User: The target is V-type ATP synthase subunit F from the Terrabacteria group, possibly just one domain of it: MYRLGIITDSESATGFRLAGADVREAATPQEALEHLRSFVTLDYGLVAINEALLEGTGEERTRMLRDRDLPIIVPFPATQAVIESGEVYIARLVKEHIGFYVKLR

The starting binder is a nanobody: QVQLVESGGGLVQPGGRLRLSCAASGFTSSIDVMQWYRQSPGTERELVAAIDIAGGRTDYGDSVKGRFTISRDNAKTTVYLEMNSLKPEDTATYYCSAVSPGGIYWGRGTQVTVSS

Co-folded model of the target and the binder:
């Protein structure tokens, strides 16, 4: 069973937490990268990240994930209008991207 | 009050050893990961070592792998960094960091200087 982590801004975080997801808040791409490092250490399978927090992190993310199969990184749109329900988004994420049985906690 | 208190830094000769400690207190939720970062003047902070507090899995920066060891105490409130075969390029301020659902927290840092 693979674990799912969510990295997003404080405004979006509440919906994912109410859906029971493991959410880490980041205000900057550097904070997001630090949370991603934590999820790698914790052996997570899937990490969804607000795409606004990926700016400038490509080189470090590549280095961090070198020689690793997991976690799979899934960017999601920064706009609030796209995210209506954390639970619905998580279900769609699992169906669309990996087909894995994913543990929310 | 969340606190991370580092100790054990100092001056040591090349090839020497040091042990850093970081004591965590005041957390209202569980700590998921504790880690050591380091920074020299004019550079970005870099990961040194990290540990999954509950599961014990560890991770290391490339430049220290095989020389440094991160561990935790039985109460899981203190982490250690055993630093062996120290080199001048290990000279830096070493920061303890803790990651919880509530956020990322940083200590004040402890200085390690490796010089003859």
């Amino acid at each position: 069973m693979y674990r799912l982590g969510i990295i997003t801004d404080s405004e979006s975080a509440t919906g994912f937490r109410l859906a029971g997801a493991d959410v880490r808040e980041a205000a900057t791409p550097q904070e997001a990268l630090e949370h991603l490092r934590s999820f790698v250490t914790l052996d997570y399978g899937l990490v969804a990240i607000n795409e606004a927090l990926l700016e400038g992190t490509g080189e470090e993310r590549t280095r961090m994930l070198r020689d690793r199969d997991l976690p799979i990184i899934v960017p999601f749109p920064a706009t609030q209008a796209v995210i209506e329900s954390g639970e619905v988004y998580i279900a769609r994420l699992v169906k669309e991207h990996i087909g894995f049985y994913v543990k929310l906690r | 009050q969340v606190q991370l208190v580092e100790s054990g830094g100092g001056l040591v000769q090349p090839g020497g050893r040091l042990r850093l400690s970081c004591a965590a207190s005041g957390f209202t939720s569980s700590i998921d990961v504790m880690q050591w970062y380091r920074q020299s003047p004019g550079t970005e902070r870099e990961l040194v070592a990290a540990i999954d507090i509950a599961g014990g899995r560890t991770d290391y920066g490339d430049s220290v792998k095989g020389r440094f060891t991160i561990s935790r105490d039985n109460a899981k409130t203190t982490v250690y960094l055993e630093m062996n075969s120290l080199k001048p390029e290990d000279t830096a301020t070493y920061y303890c960091s803790a990651v919880s659902p509530g956020g990322i927290y940083w200590g004040r840092g402890t200085q390690v200087t490796v010089s003859s």

Where do they meet?

Reply: Mainly along the target's helical stretch from Glu31 to Leu42, with target Arg24 on a strand and Asp43 and Arg68 in loops. Numbering runs sequentially along each chain, not by an antibody scheme. All structures and binding changes here are computed, and none is confirmed by measurement.

User: Take the start as the working design, replaced only when a variant improves on it. Should I expect Ala50Ser with Val99Glu to boost binding?

Reply: No, expect a steep decline. Binder Ala50 in CDR2 grazes target Thr41, and Val99 in CDR3 rests against target Ser38. The variant has no reliable placement, so its contacts are unknown. A glutamate near target Glu34 may be repelled, but the two edits aren't separated.

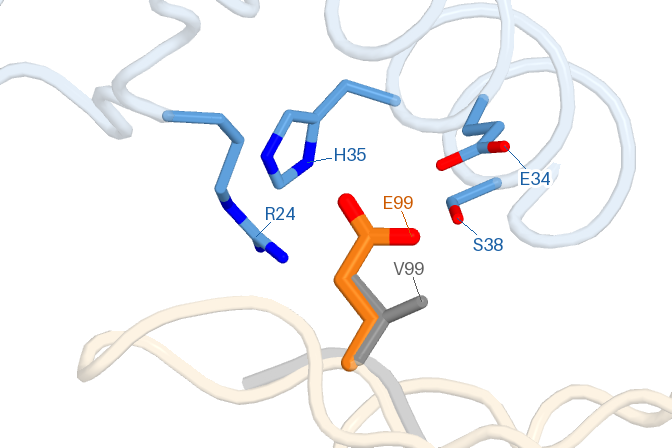
Val99Glu overlaid on the earlier pose, with the old side chain gray, the new one orange, and target Arg24, Glu34, His35 and Ser38 blue. Only one of the repeated predictions is pictured each time, with dashes for its possible hydrogen bonds; the discussion ignores those that don't recur across predictions.

User: Will Asp52Thr with Pro101Val let the binder engage the target more strongly?

Reply: No, much less strongly, by prediction. Binder Asp52 in CDR2 leans on target Leu42, while Pro101 in CDR3 brushes target Arg17, Val23 and Arg24. No trustworthy complex emerges afterward. Losing proline could loosen the loop, though either edit may be responsible.

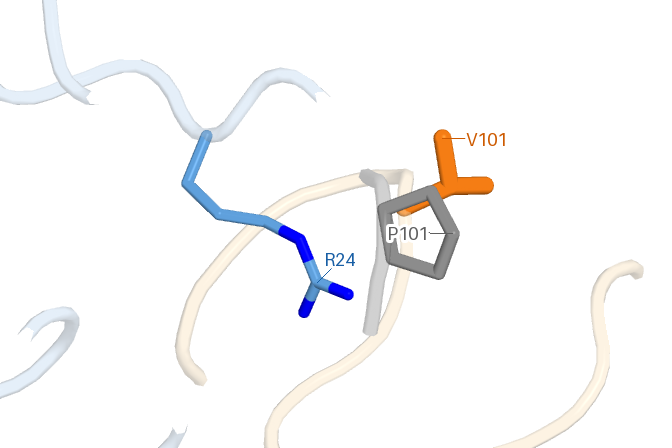
Pro101Val overlaid on the earlier pose, beside target Arg24.

User: Does the variant with Asp32Arg and Val99Ile bind more tightly than the working design?

Reply: No, it is predicted to bind far less tightly. Binder Asp32 in CDR1 forms a salt bridge with target Arg24, so arginine would replace an attraction with like charges. Isoleucine also adds bulk by target Ser38. Both explanations are inferences, since the variant's position is uncertain.

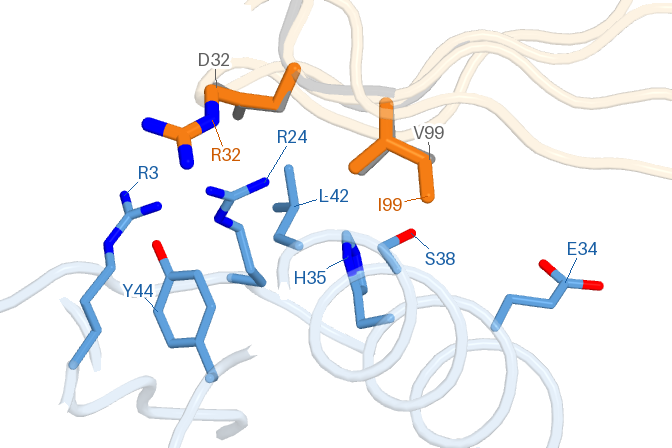
Val99Ile and Asp32Arg overlaid on the earlier pose, with target residues including Arg24, Ser38 and Leu42.

User: Should I expect Ser100Ala to boost binding?

Reply: No, expect a decline. Binder Ser100 in CDR3 makes glancing contact with target Arg24, whereas alanine keeps no consistent contact. The lost hydroxyl might help support the loop in this design, but so faint a contact explains little.

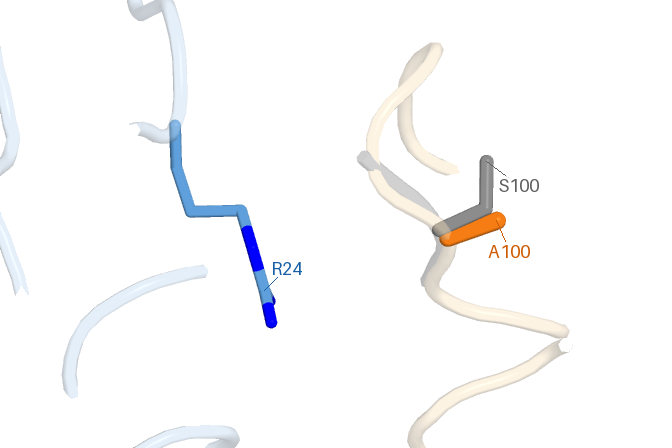
Ser100Ala beside target Arg24.

User: Will Val99Leu let the binder engage more strongly?

Reply: No, modelled binding is far weaker. Valine fits against target Ser38, and with leucine the nanobody cannot be placed confidently. As this is a lone edit, it suggests there is little room for a longer side chain against the helix.

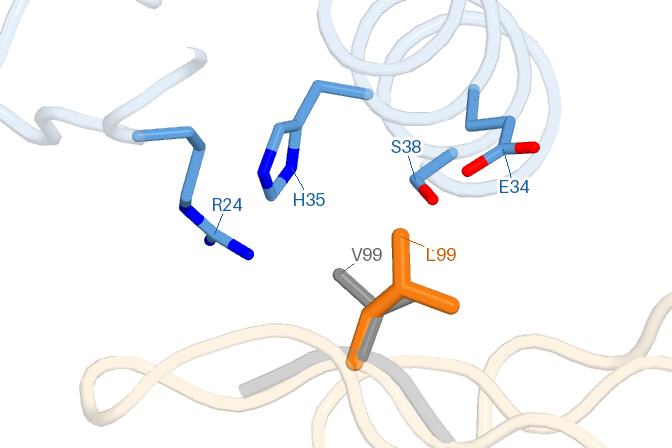
Val99Leu overlaid on the earlier pose, with target Arg24, Glu34, His35 and Ser38.

User: Does the Ile104Val variant bind more tightly than the working design?

Reply: No, much less tightly in the prediction. Binder Ile104 in CDR3 lies against target Glu34 and His35. Valine is one carbon smaller, and the variant finds no convincing binding arrangement. With the loop as it stands, that packing may be hard to spare.

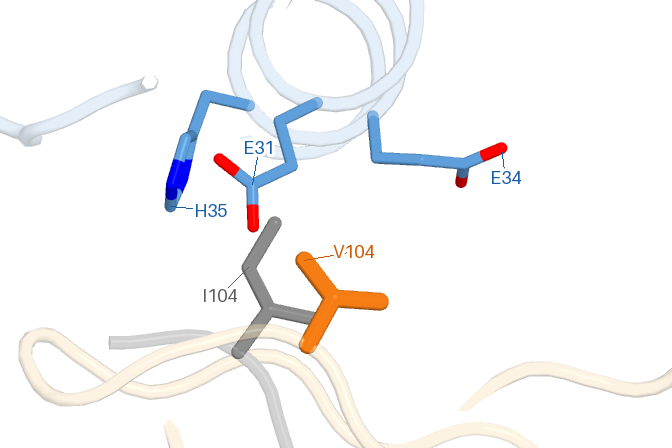
Ile104Val with target Glu31, Glu34 and His35.

User: Should I expect a boost from Ala50Met with Ile104Arg?

Reply: No, expect a large drop. Methionine needs much more room than alanine beside target Thr41. Arginine might seem suited to target Glu34, but it replaces compact hydrophobic packing with a long, flexible, charged group. The modelled complex is too uncertain to show which matters.

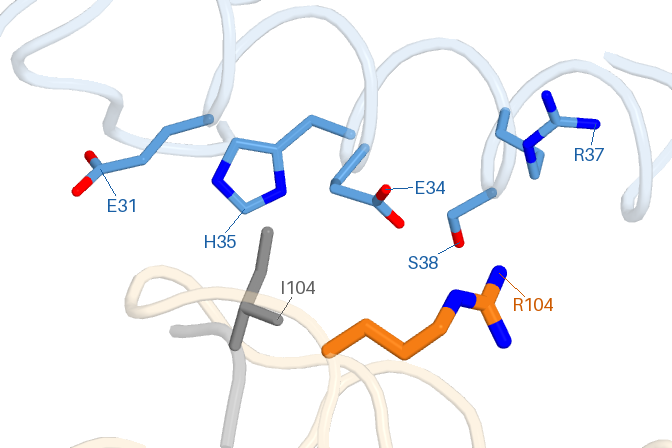
Ile104Arg with target Glu31, Glu34, His35, Arg37 and Ser38.

User: Will Asp32Tyr let the binder engage more strongly?

Reply: No, far weaker engagement is predicted. The binder's aspartate pairs with target Arg24 and touches target Leu42, while tyrosine's contacts can't be assigned. A ring could in principle suit leucine, so the lost charge or added bulk probably outweighs any such benefit.

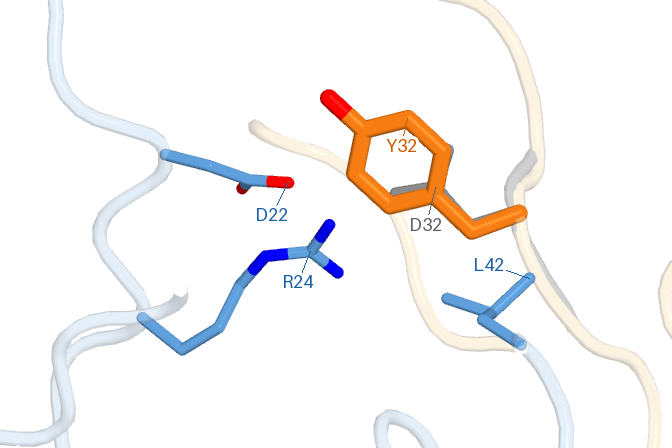
Asp32Tyr overlaid on the earlier pose, with target Asp22, Arg24 and Leu42.

User: Does the variant with Asp59Glu and Gly103His bind more tightly?

Reply: No, it is expected to bind less tightly. Binder Asp59 in CDR2 forms salt bridges with target Arg37 and Arg68, and Gly103 in CDR3 has no stable partner. The variant's geometry is unresolved. Glutamate may carry the charge too far out, or histidine may restrict a turn that glycine allows.

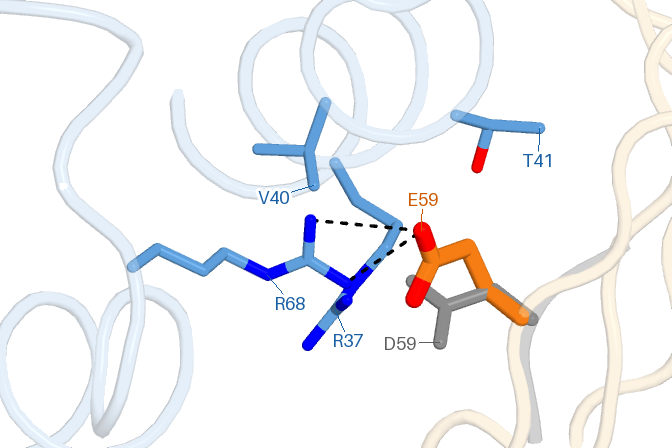
Asp59Glu with target Arg37, Val40, Thr41 and Arg68.

User: Should I expect Pro101Tyr to boost binding?

Reply: No, a sharp decline is likely. Binder Pro101 only skims target Arg17, Val23 and Arg24, and with tyrosine the nanobody has no settled position. Such light contacts hardly explain the loss, so proline may matter for shaping CDR3, or the large ring may not fit.

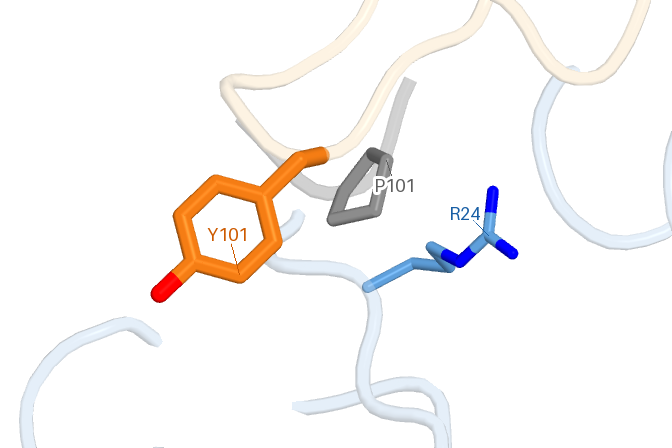
Pro101Tyr overlaid on the earlier pose, beside target Arg24.

User: Will Val33Ala with Asp52Leu let the binder engage more strongly?

Reply: No, computed binding is much weaker. Binder Val33 in CDR1 nestles among target Ser38, Thr41 and Leu42, a patch alanine would probably cover less fully. Leucine at binder position 52 looks a natural partner for target Leu42, yet the pair of edits yields no dependable complex, and either could be the cause.

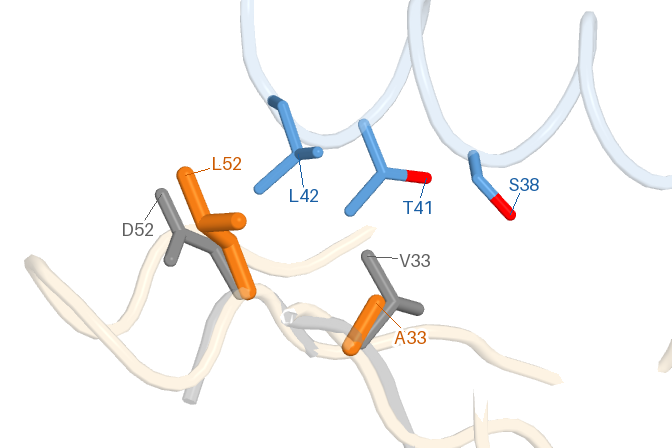
Val33Ala and Asp52Leu overlaid on the earlier pose, with target Ser38, Thr41 and Leu42.

User: Does the variant with Asp32Ser and Ile104Phe bind more tightly?

Reply: No, far less tightly, by prediction. Serine lacks the charge for the salt bridge to target Arg24, and phenylalanine may be too broad for isoleucine's place against target Glu34 and His35. The new contacts are unknown, so neither edit can be singled out. The start remains the working design.

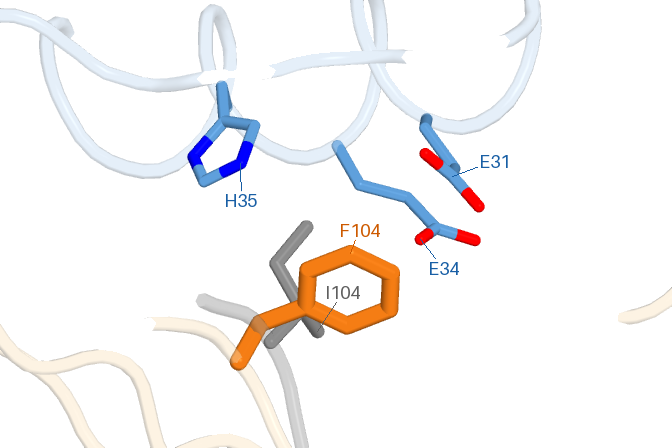
Ile104Phe overlaid on the earlier pose, with target Glu31, Glu34 and His35.

User: Should I expect Val99Thr with Gly102Arg to boost binding?

Reply: Yes, a boost is predicted, and both edits enter the working design. Threonine is about valine's size and keeps the packing against target Ser38, while its hydroxyl allows a new hydrogen bond to that serine. Binder position 102 in CDR3 has no lasting target contact here as either glycine or arginine.

Nearby, binder Pro101 gains a backbone hydrogen bond to target Arg17 and settles against target Arg24, and binder Ile104 now reaches target Glu31. Threonine's hydrogen bond is a plausible reason for the gain, but the arginine could also help reposition the loop, so the credit belongs to the pair.

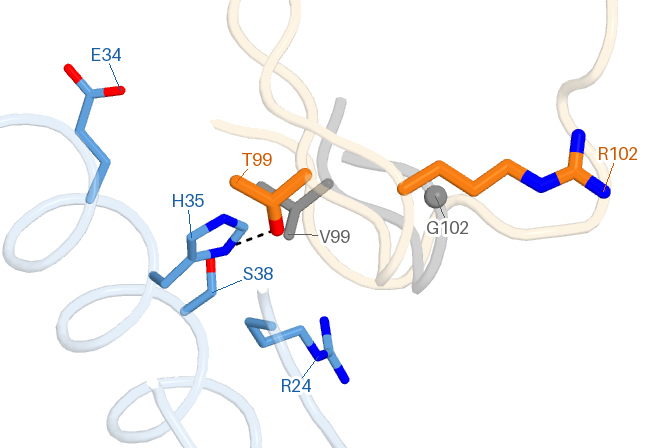
Val99Thr and Gly102Arg with target Arg24, Glu34, His35 and Ser38.

User: Will Asp32Gly with Asp59Glu let this binder engage more strongly?

Reply: No, expect much weaker engagement. In the working design, binder Asp32 pairs with target Arg24 and binder Asp59 with target Arg68. Glycine removes the first charge and glutamate extends the second, leaving no credible placement. Every variant lacking Asp32 has fared badly, which suggests its salt bridge matters, though Asp59Glu may contribute.

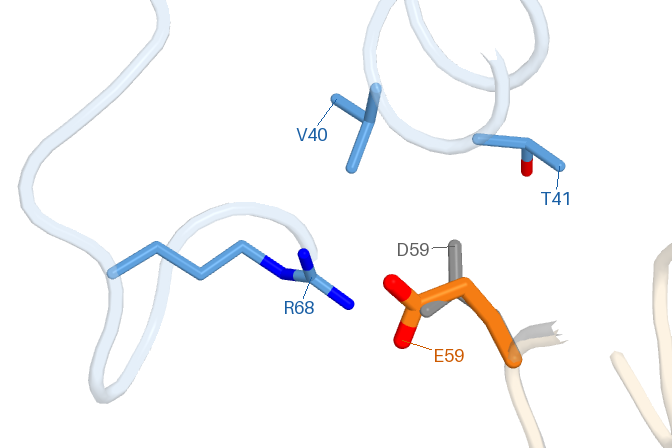
Asp59Glu overlaid on the earlier pose, with target Val40, Thr41 and Arg68.

User: Does Ser100Ala, made in the current working design, give tighter binding?

Reply: No, predicted binding is about as tight, so serine stays. Both side chains lightly touch target Arg24 and His35, although binder Pro101 loses its packing against Arg24. The same edit hurts the starting design, so perhaps the loop with Thr99 and Arg102 depends less on this hydroxyl.

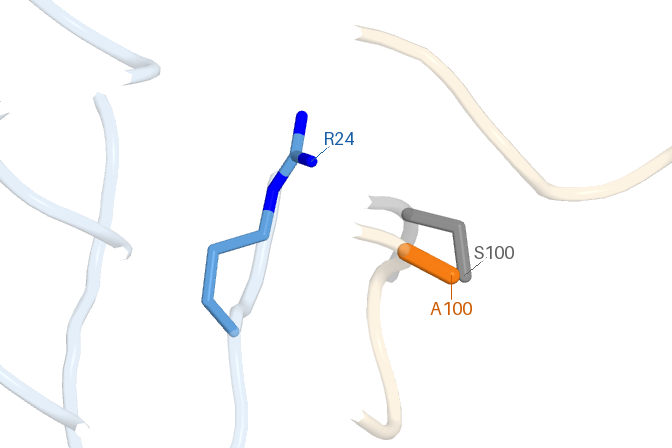
Ser100Ala next to target Arg24.

User: Should I expect Asp52Ile to boost binding?

Reply: No, expect a large decline. Binder Asp52 sits against target Leu42, and with isoleucine the complex becomes uncertain. The variants carrying threonine or leucine here also do poorly, but this one isolates the position. Aspartate may support the shape of CDR2, something its target contact alone doesn't reveal.

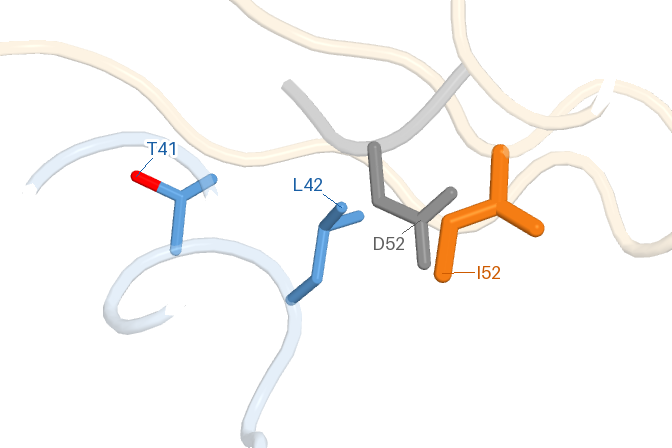
Asp52Ile with target Thr41 and Leu42.

User: Will Gly103Pro let the binder engage more strongly?

Reply: No, far less strongly in the prediction. Binder Gly103 just grazes target His35, and the proline variant can't be positioned reliably. Glycine permits backbone angles that proline's ring forbids, so the edit may distort CDR3.

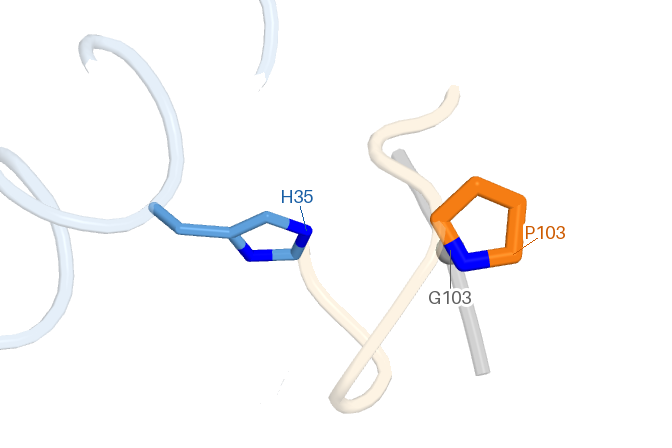
Gly103Pro overlaid on the earlier pose, beside target His35.

User: Does Ile104Val, made in the current working design, give tighter binding?

Reply: Yes, tighter binding is predicted, and the edit is kept. Valine lies against target Glu31, Glu34 and His35 just as isoleucine does. Binder Tyr37 in the framework gains packing against target Glu34, while binder Pro101 loses its packing against target Arg24.

The smaller side chain may let the framework approach the helix. The same edit is strongly unfavorable in the starting design, so its benefit appears to depend on Thr99, Arg102 or both.

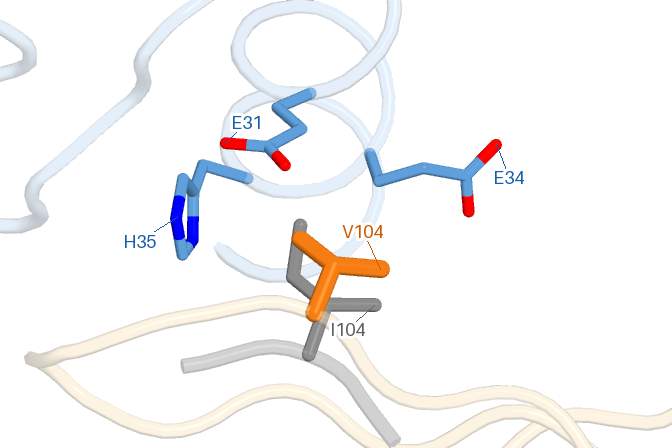
Ile104Val beside target Glu31, Glu34 and His35.

User: Which design comes out best overall?

Reply: The one carrying Val99Thr, Gly102Arg and Ile104Val. It is predicted to bind far better than the start, with moderate confidence in its modelled interface. Its sequence is: QVQLVESGGGLVQPGGRLRLSCAASGFTSSIDVMQWYRQSPGTERELVAAIDIAGGRTDYGDSVKGRFTISRDNAKTTVYLEMNSLKPEDTATYYCSATSPRGVYWGRGTQVTVSS

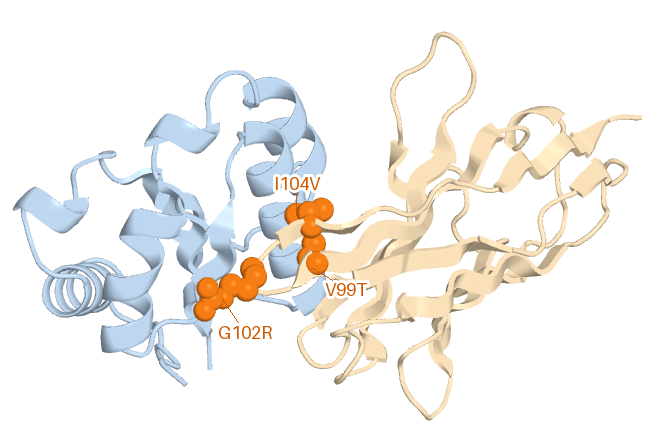
The whole final complex, with the target pale blue, the binder pale orange, and the side chains changed by Val99Thr, Gly102Arg and Ile104Val as orange spheres.

User: What does this target want from a binder?

Reply: The predictions favor compact side chains against the helix. Binder Val33 covers target Ser38, Thr41 and Leu42, and binder Thr99 hydrogen bonds to Ser38. With Thr99 and Arg102 present, valine suits binder position 104, and framework Tyr37 and Trp106 meet target Glu34.

Around that core, they favor complementary charges: binder Asp32 with target Arg24, binder Asp59 with target Arg37 and Arg68, and binder Arg57 with target Asp43. In the final model binder Arg102 also pairs with target Glu25, though it lies near the like charge of target Arg17. Binder Pro101 adds backbone hydrogen bonds to target Arg17 and Glu25.

They disfavor removing binder Asp32, lengthening the side chain at 99, making Asp52 hydrophobic, or replacing Pro101 or Gly103. Bulky residues at 104 and glutamate at 59 also look unpromising, though these appear only alongside other edits.